Side-chain substitutions in an antibody Fv directed at an HPt domain-containing protein

The target was an HPt domain-containing protein from Eubacteriales, with the sequence: MDDFERIFEAYGADYQVTLGRFMGNRKMYMKFLGMLFQDENLSKLGDALEQGDMTSAFEAAHTLKGVTGNMGLTPLYDAVCTIVEPLRTGEDREDYTKMYEDVCRQFKRAEKLRADLAEISE

The starting antibody Fv, numbered sequentially along each chain, was: VH: QVQLVQSGAEVKKPGSSVKVSCKASGYTFTSYGISWVRQAPGQGLEYLGIIYPKSDSANYNEKFKGRVTITADKSTSTAYMELSSLRSEDTAVYYCARGEFSPMGPLYDLDVWGQGTMVTVSS VL: DVVMTQSPLSLPVTLGQPASISCRSSQSLSYGVANNLLYWFQQRPGQSPRRLIYEASNRDSGVPDRFSGSGSGTDFTLKISRVEAEDVGVYYCMQGFNGPPTFGQGTKLEIK

The two are predicted to dock like this:
Amino acid sequence: MDDFERIFEAYGADYQVTLGRFMGNRKMYMKFLGMLFQDENLSKLGDALEQGDMTSAFEAAHTLKGVTGNMGLTPLYDAVCTIVEPLRTGEDREDYTKMYEDVCRQFKRAEKLRADLAEISE
Amino acid sequence: QVQLVQSGAEVKKPGSSVKVSCKASGYTFTSYGISWVRQAPGQGLEYLGIIYPKSDSANYNEKFKGRVTITADKSTSTAYMELSSLRSEDTAVYYCARGEFSPMGPLYDLDVWGQGTMVTVSS
Amino acid sequence: DVVMTQSPLSLPVTLGQPASISCRSSQSLSYGVANNLLYWFQQRPGQSPRRLIYEASNRDSGVPDRFSGSGSGTDFTLKISRVEAEDVGVYYCMQGFNGPPTFGQGTKLEIK
């Protein structure tokens, strides 16, 4: 097990399953991972929740769910799933702000993962 | 509309190479991957590999390692597949197909296909 | 590579009757709660493949509602509620979960 796999697994993700999607191509994985952090759906989610726009919030959260699942970012994916389910039905809740803060926290952890992997990948 | 148009049929001798083109239109070429799939006469489908034009990254089925090269020309929105050291068992229809490569969706979804290019390898 | 096994390989059907095609993978096509990355394609005689179903159960735009996909994990099914003459062709499942993507052997649907 090399440093890339070790760092990836220490984050809480499954290396074999995730990299298998990319035929083991780490360079390609890193390219897609970088695109996640240039994506605006996290800020769109935050803006929609602040405005009380539950339809837009669900759309942004659902997109994040798909992306984070495809990239195998399990801790972030789980946080996104937590907020997606009540948004799917338009549930009136007082804790959306706390759920969003959790997603943002996990997004920062995933950003650190990308930076750590980029450093050892060159 | 989204469209993939491939080059015409080819007849080749064993040991030579073939290069098939796939011209994309109706969408942003660099936003999707282009996969290549072949089908021998009366047979099923077999995946060759993929190019992601935005990153200029290609990935290949290990079965074809060293014989297949997949490239893209962003200026003409065209992908190419070259198969070398041709054998009679390489006789097949070769398809290009579009797939999402964004972190927003699956990598191998093959949502739009070209019309196919027949490559016949015979002595 | 993930092995995809279709059943039956030949499917003669009376016009207007239902048809069902099974696809089994050698490993699970699910990751956490991610969508099952299983796809169905239709290839009419002399044509290129056309995607019918993506992620196990979602119909593509323009695909008639008589087509439906179901299943999860390793076992998947394509159903045609009422077979029409235009449905003649070969149907392929494909896994997009692990690279390289791999296809089932195909199921030839014919009107008898």

All structures and effects on binding described here came from computational prediction, and none was measured in a laboratory.

The first round put arginine in place of heavy-chain Ile50, in CDR-H2, and the predicted verdict was that it destabilized binding. Isoleucine had only grazed target Met23, and the variant could not be placed on the target with confidence. A long, charged side chain may have been hard to accommodate beside that methionine, although no contacts were available to support this. The starting design remained the baseline.

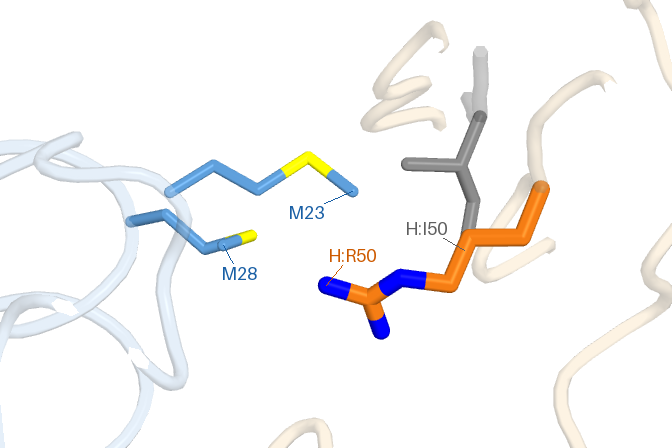
Arginine (new side chain, orange) in place of heavy-chain Ile50 (old side chain, gray), with target Met23 and Met28 in blue. Dashes in these pictures mark polar contacts in a single prediction; only those that persist from model to model count as bonds in the text.

The binder with serine in place of heavy-chain Met104, in CDR-H3, was a stronger predicted hit than the baseline. Methionine had rested against target Val67, whereas serine lay against Thr63 and Gly66 of the same helix. Two hydrogen bonds also appeared, one from the backbone of heavy-chain Pro103 to target Asn70 and one from light-chain Asn98 to the backbone of target Arg21. The smaller residue probably let the loop settle more closely on the helix, and it was carried forward.

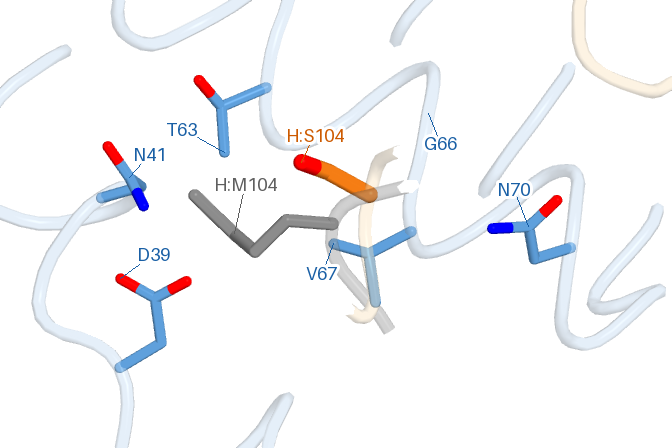
Serine in place of heavy-chain Met104, with target residues including Thr63, Gly66, Val67 and Asn70.

With leucine in place of the neighbouring heavy-chain Pro103, the modelled association with the target seemed to improve. In the baseline, proline had packed against target Met35 alone. Leucine reached Phe32 and Val67 as well and preserved the backbone hydrogen bond to Asn70. Fuller coverage of this nonpolar patch apparently outweighed the loss of a hydrogen bond between heavy-chain Ser57 and target Lys31. Leucine joined the baseline.

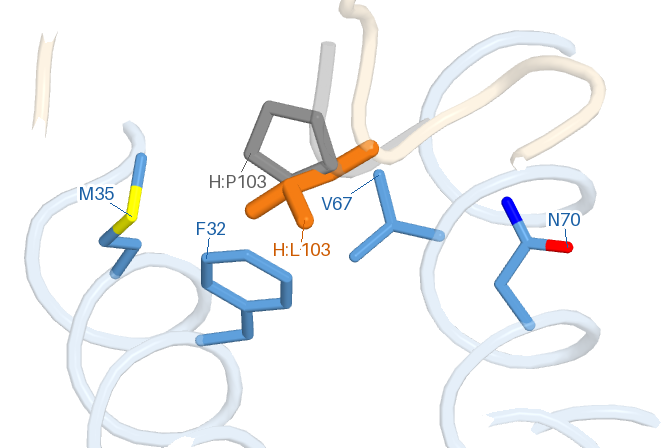
Leucine in place of heavy-chain Pro103, with target Phe32, Met35, Val67 and Asn70.

The fourth round examined valine in place of heavy-chain Leu103 together with tyrosine in place of light-chain Gly99, in CDR-L3. Predicted binding was greatly diminished. Leucine had covered target Phe32, Met35 and Val67, and glycine had formed a backbone-to-backbone hydrogen bond with target Gly20, but the variant yielded no reliable arrangement for comparison. Valine may have been too short, or tyrosine too bulky where the two backbones met. The two effects could not be separated, and neither substitution was kept.

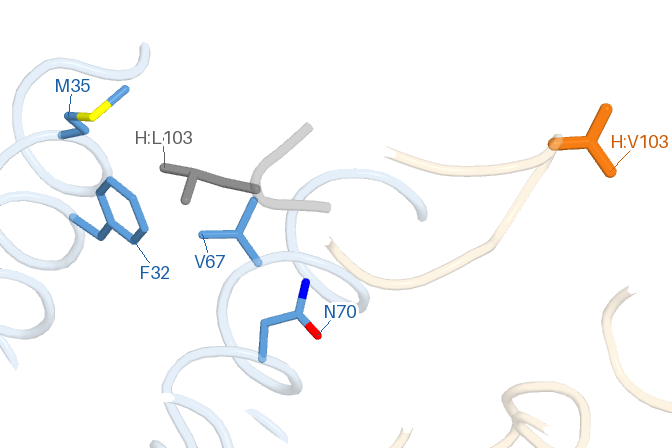
Valine in place of heavy-chain Leu103, laid onto the earlier design's pose, with target Phe32, Met35, Val67 and Asn70.

With glutamine in place of light-chain Asn98, in CDR-L3, the computed complex seemed about as tightly bound as before. Both amides touched target Gly20 and hydrogen-bonded to the backbone of Arg21, and glutamine also leaned on Arg21. Elsewhere, light-chain Val33 gained contact with target Gly66 and a backbone hydrogen bond to target Tyr77. These additions brought no clear benefit, and asparagine was retained.

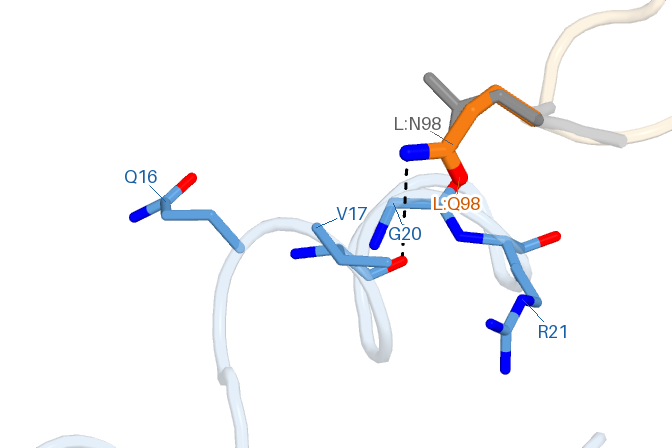
Glutamine in place of light-chain Asn98, with target Gln16, Val17, Gly20 and Arg21.

The sixth round introduced leucine in place of heavy-chain Ser55, in CDR-H2, a substitution predicted to stabilize binding. Serine had offered only a backbone hydrogen bond to target Lys31. Leucine kept that bond and added packing against target Phe32 and Met35, while heavy-chain Leu107 also came into contact with Phe32. The gain plausibly came from burying more of the hydrophobic surface already engaged by heavy-chain Leu103. This variant became the baseline.

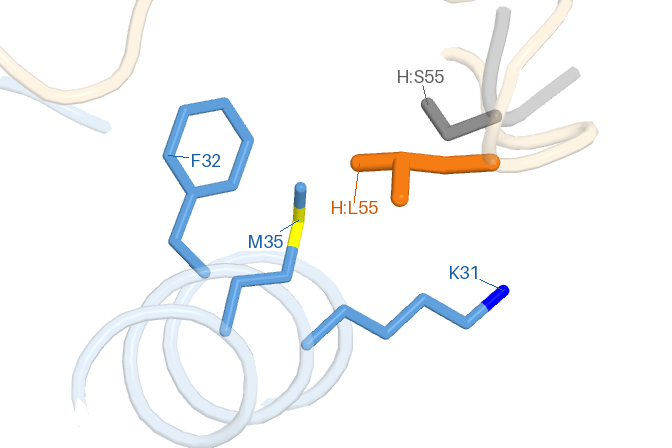
Leucine in place of heavy-chain Ser55, with target Lys31, Phe32 and Met35.

The binder with phenylalanine in place of both heavy-chain Leu103 and Tyr108, in CDR-H3, was a far weaker predicted hit than the baseline. At position 103 the ring preserved leucine's contacts and extended to target Leu36. At position 108 it still lay against target Arg21 and Met23, but without tyrosine's hydroxyl it lost the hydrogen bond to the Arg21 backbone. That loss, crowding at position 103, or both could have been responsible. The pair was discarded.

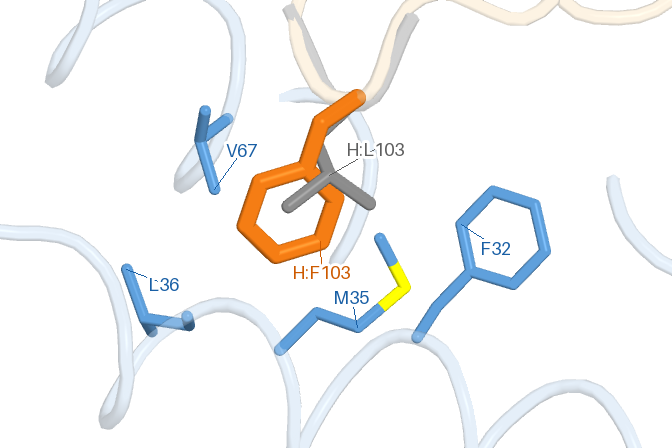
Phenylalanine in place of heavy-chain Leu103, with target Phe32, Met35, Leu36 and Val67.

With tryptophan in place of heavy-chain Leu55 and tyrosine in place of heavy-chain Ser104, the modelled association seemed to deteriorate sharply. Tryptophan added target Met28 and Lys31 to leucine's packing partners but gave up the backbone hydrogen bond to Lys31. Tyrosine exchanged serine's contact with target Gly66 for Thr63 and Val67. A penalty for bulk at position 104 would agree with the earlier advantage of serine over methionine, though tryptophan may also have contributed. The baseline stood.

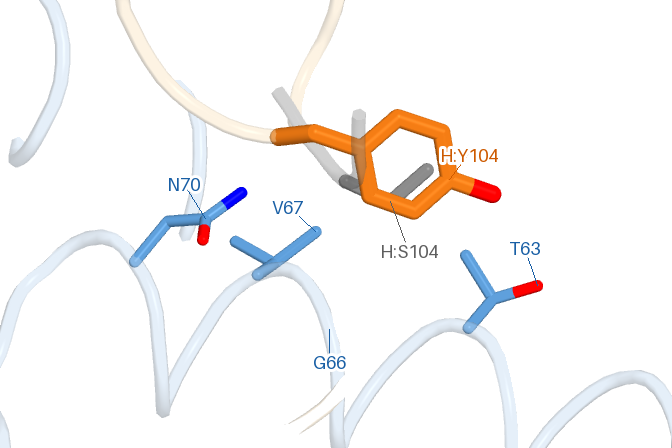
Tyrosine in place of heavy-chain Ser104, with target Thr63, Gly66, Val67 and Asn70.

The ninth round examined serine in place of heavy-chain Gly105, in CDR-H3, and predicted binding was essentially unaffected. Both residues hydrogen-bonded to target Asn70 through the backbone, which probably explained why a small side chain was tolerated without adding anything. Glycine stayed.

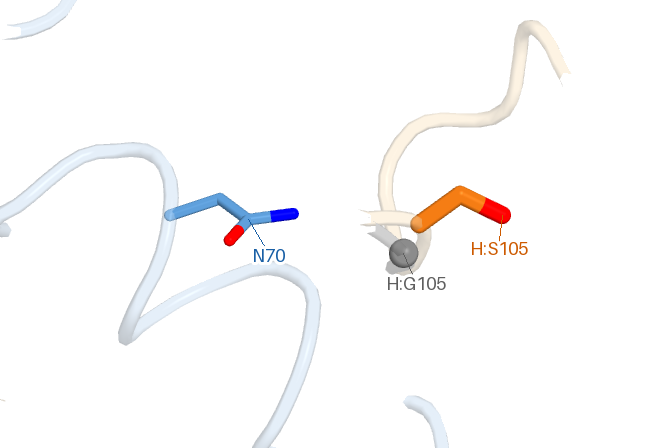
Serine in place of heavy-chain Gly105, with target Asn70.

With glutamine again in place of light-chain Asn98, now on the baseline carrying heavy-chain Leu55, the computed complex seemed to hold about as tightly. The contact with target Gly20 and the hydrogen bond to the Arg21 backbone persisted, and heavy-chain Ser57 gained packing against target Lys31. The two amides thus appeared interchangeable in both backgrounds, and the substitution was not adopted.

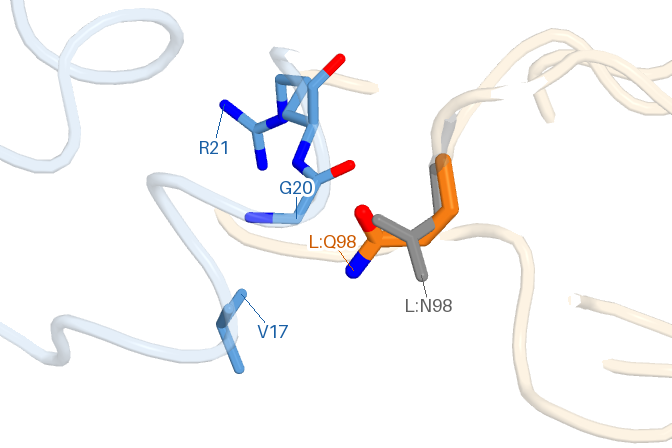
Glutamine in place of light-chain Asn98, with target Val17, Gly20 and Arg21.

The eleventh round combined valine in place of heavy-chain Tyr52, in CDR-H2, with methionine in place of heavy-chain Phe101, in CDR-H3. The pair was predicted to be strongly destabilizing for binding. Tyrosine had spanned target Met28 and Phe32, but valine reached only Met28. Phenylalanine had spanned target Phe32 and Met35, but methionine reached only Phe32. Heavy-chain Leu103 also lost its hold on target Phe32, Met35 and Asn70. New contacts from heavy-chain Tyr47 to target Met23, and from heavy-chain Ser104 to target Asn70 and Met71, did not compensate. One or both rings therefore seemed to support the wider hydrophobic cluster, and both were retained.

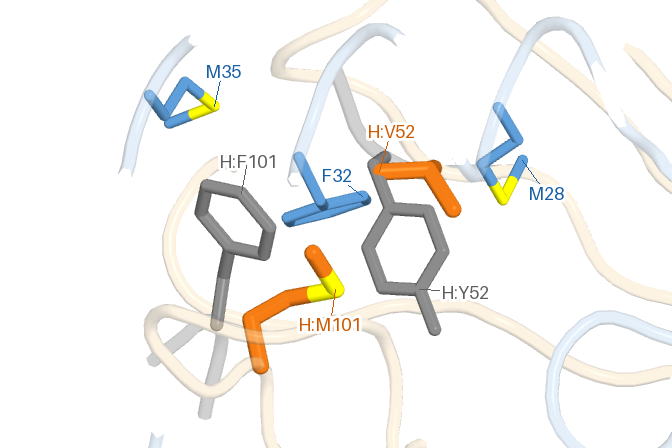
Valine in place of heavy-chain Tyr52 and methionine in place of heavy-chain Phe101, with target Met28, Phe32 and Met35.

The binder with lysine in place of heavy-chain Tyr108 was computed to be a much weaker hit than the baseline. Tyrosine had lain against target Arg21 and Met23 and bonded to the Arg21 backbone, whereas lysine found no lasting partner. Heavy-chain Leu103, Ser104 and Leu107 also lost contacts with target Asn70, Gly66 and Arg21, respectively, although light-chain Phe97 gained one with target Val17. A flexible, positive side chain was probably a poor replacement for a ring beside an arginine, and it was not carried forward.

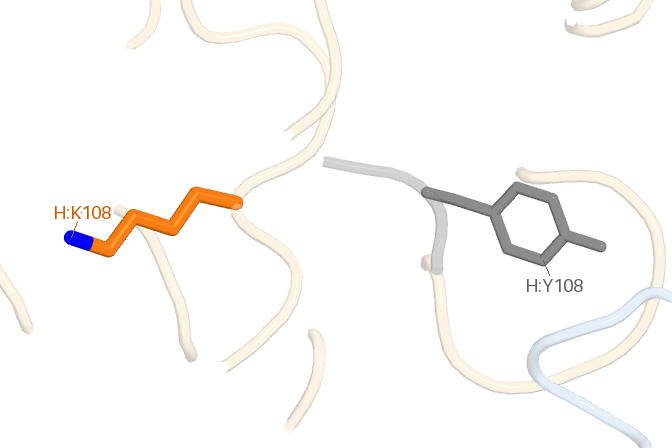
Lysine in place of heavy-chain Tyr108, with the old binder laid onto the new pose and no target residue near enough to be drawn.

With methionine in place of heavy-chain Ser57, in CDR-H2, and aspartate in place of light-chain Val33, in CDR-L1, the predicted association seemed to improve. Methionine traded serine's hydrogen bond to target Lys31 for packing along Lys27, Met28 and Lys31, whose long side chains offer considerable nonpolar surface. Valine had made no consistent contact, whereas aspartate formed a salt bridge with target Lys65, albeit near the like charge of target Glu85. Either substitution could have supplied the gain, and both entered the baseline.

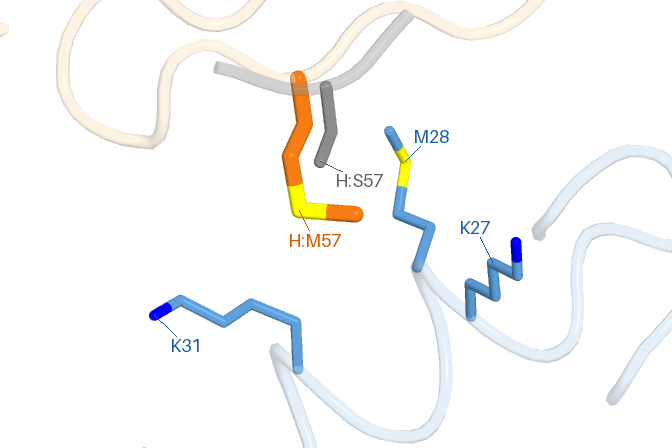
Methionine in place of heavy-chain Ser57, with target Lys27, Met28 and Lys31.

The next round examined glutamine in place of heavy-chain Leu107, in CDR-H3, and modelled binding was diminished. Leucine had nestled against target Arg21 and Phe22, while glutamine made no stable contact. Heavy-chain Ser104 and Tyr108 also lost touch with target Thr63 and Met23, respectively, and a new hydrogen bond from light-chain Asp33 to target Tyr77 did not offset these losses. The site appeared to prefer a nonpolar side chain, and leucine was kept.

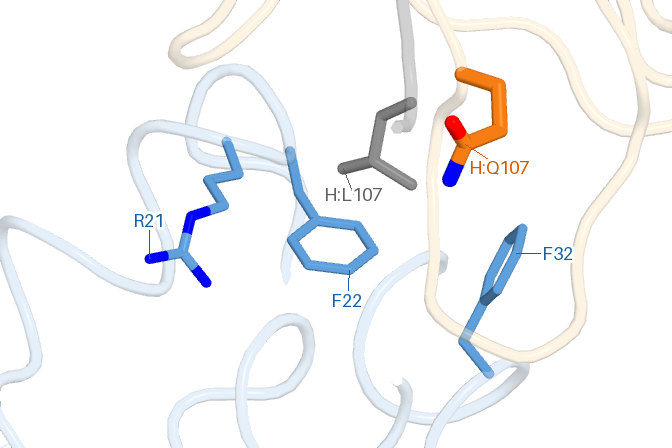
Glutamine in place of heavy-chain Leu107, with target Arg21, Phe22 and Phe32.

The best design overall came from the thirteenth round and differed from the start by heavy-chain Leu55, Met57, Leu103 and Ser104 and light-chain Asp33. Its interface was confidently modelled, and its predicted binding was far better than that of the starting design.

Its sequence was: VH: QVQLVQSGAEVKKPGSSVKVSCKASGYTFTSYGISWVRQAPGQGLEYLGIIYPKLDMANYNEKFKGRVTITADKSTSTAYMELSSLRSEDTAVYYCARGEFSLSGPLYDLDVWGQGTMVTVSS VL: DVVMTQSPLSLPVTLGQPASISCRSSQSLSYGDANNLLYWFQQRPGQSPRRLIYEASNRDSGVPDRFSGSGSGTDFTLKISRVEAEDVGVYYCMQGFNGPPTFGQGTKLEIK

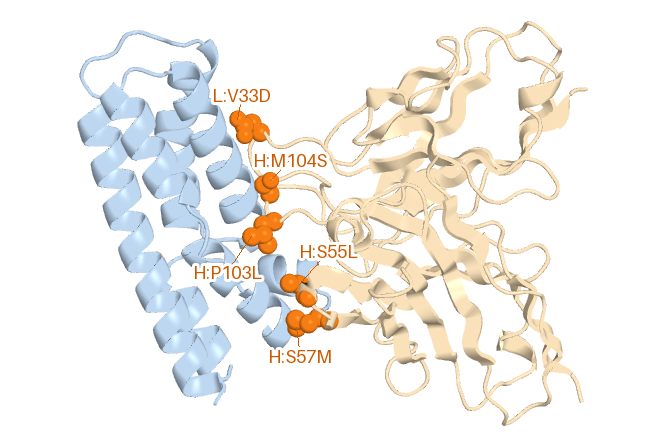
The whole final complex, with the target pale blue, the binder pale orange and the side chains that differ from the start shown as orange spheres.

Taken together, the predictions favored hydrophobic cover over target Met28, Phe32, Met35 and Val67. Leucine at heavy-chain positions 55 and 103 helped individually, while the evidence for aromatic residues at heavy-chain positions 52 and 101 came from a paired substitution. Against target Arg21, Phe22 and Met23, they favored nonpolar heavy-chain Leu107 and heavy-chain Tyr108, with its ring and hydrogen-bonding hydroxyl. They also favored a small residue at heavy-chain position 104, between two backbone hydrogen bonds to target Asn70. Heavy-chain Met57 and light-chain Asp33, the latter facing target Lys65, were favored as a pair. Either amide served at light-chain position 98, as did glycine or serine at heavy-chain position 105. Heavy-chain Asn59 and light-chain Tyr31 supplied further hydrogen bonds but were never varied.

The predictions argued against a positive charge at heavy-chain position 50 or 108 and a polar amide at 107. Less certainly, because the substitutions came in pairs, they disfavored large rings at heavy-chain positions 55, 103 and 104 or light-chain position 99, a shorter valine at heavy-chain position 103, and removal of the hydroxyl from heavy-chain Tyr108.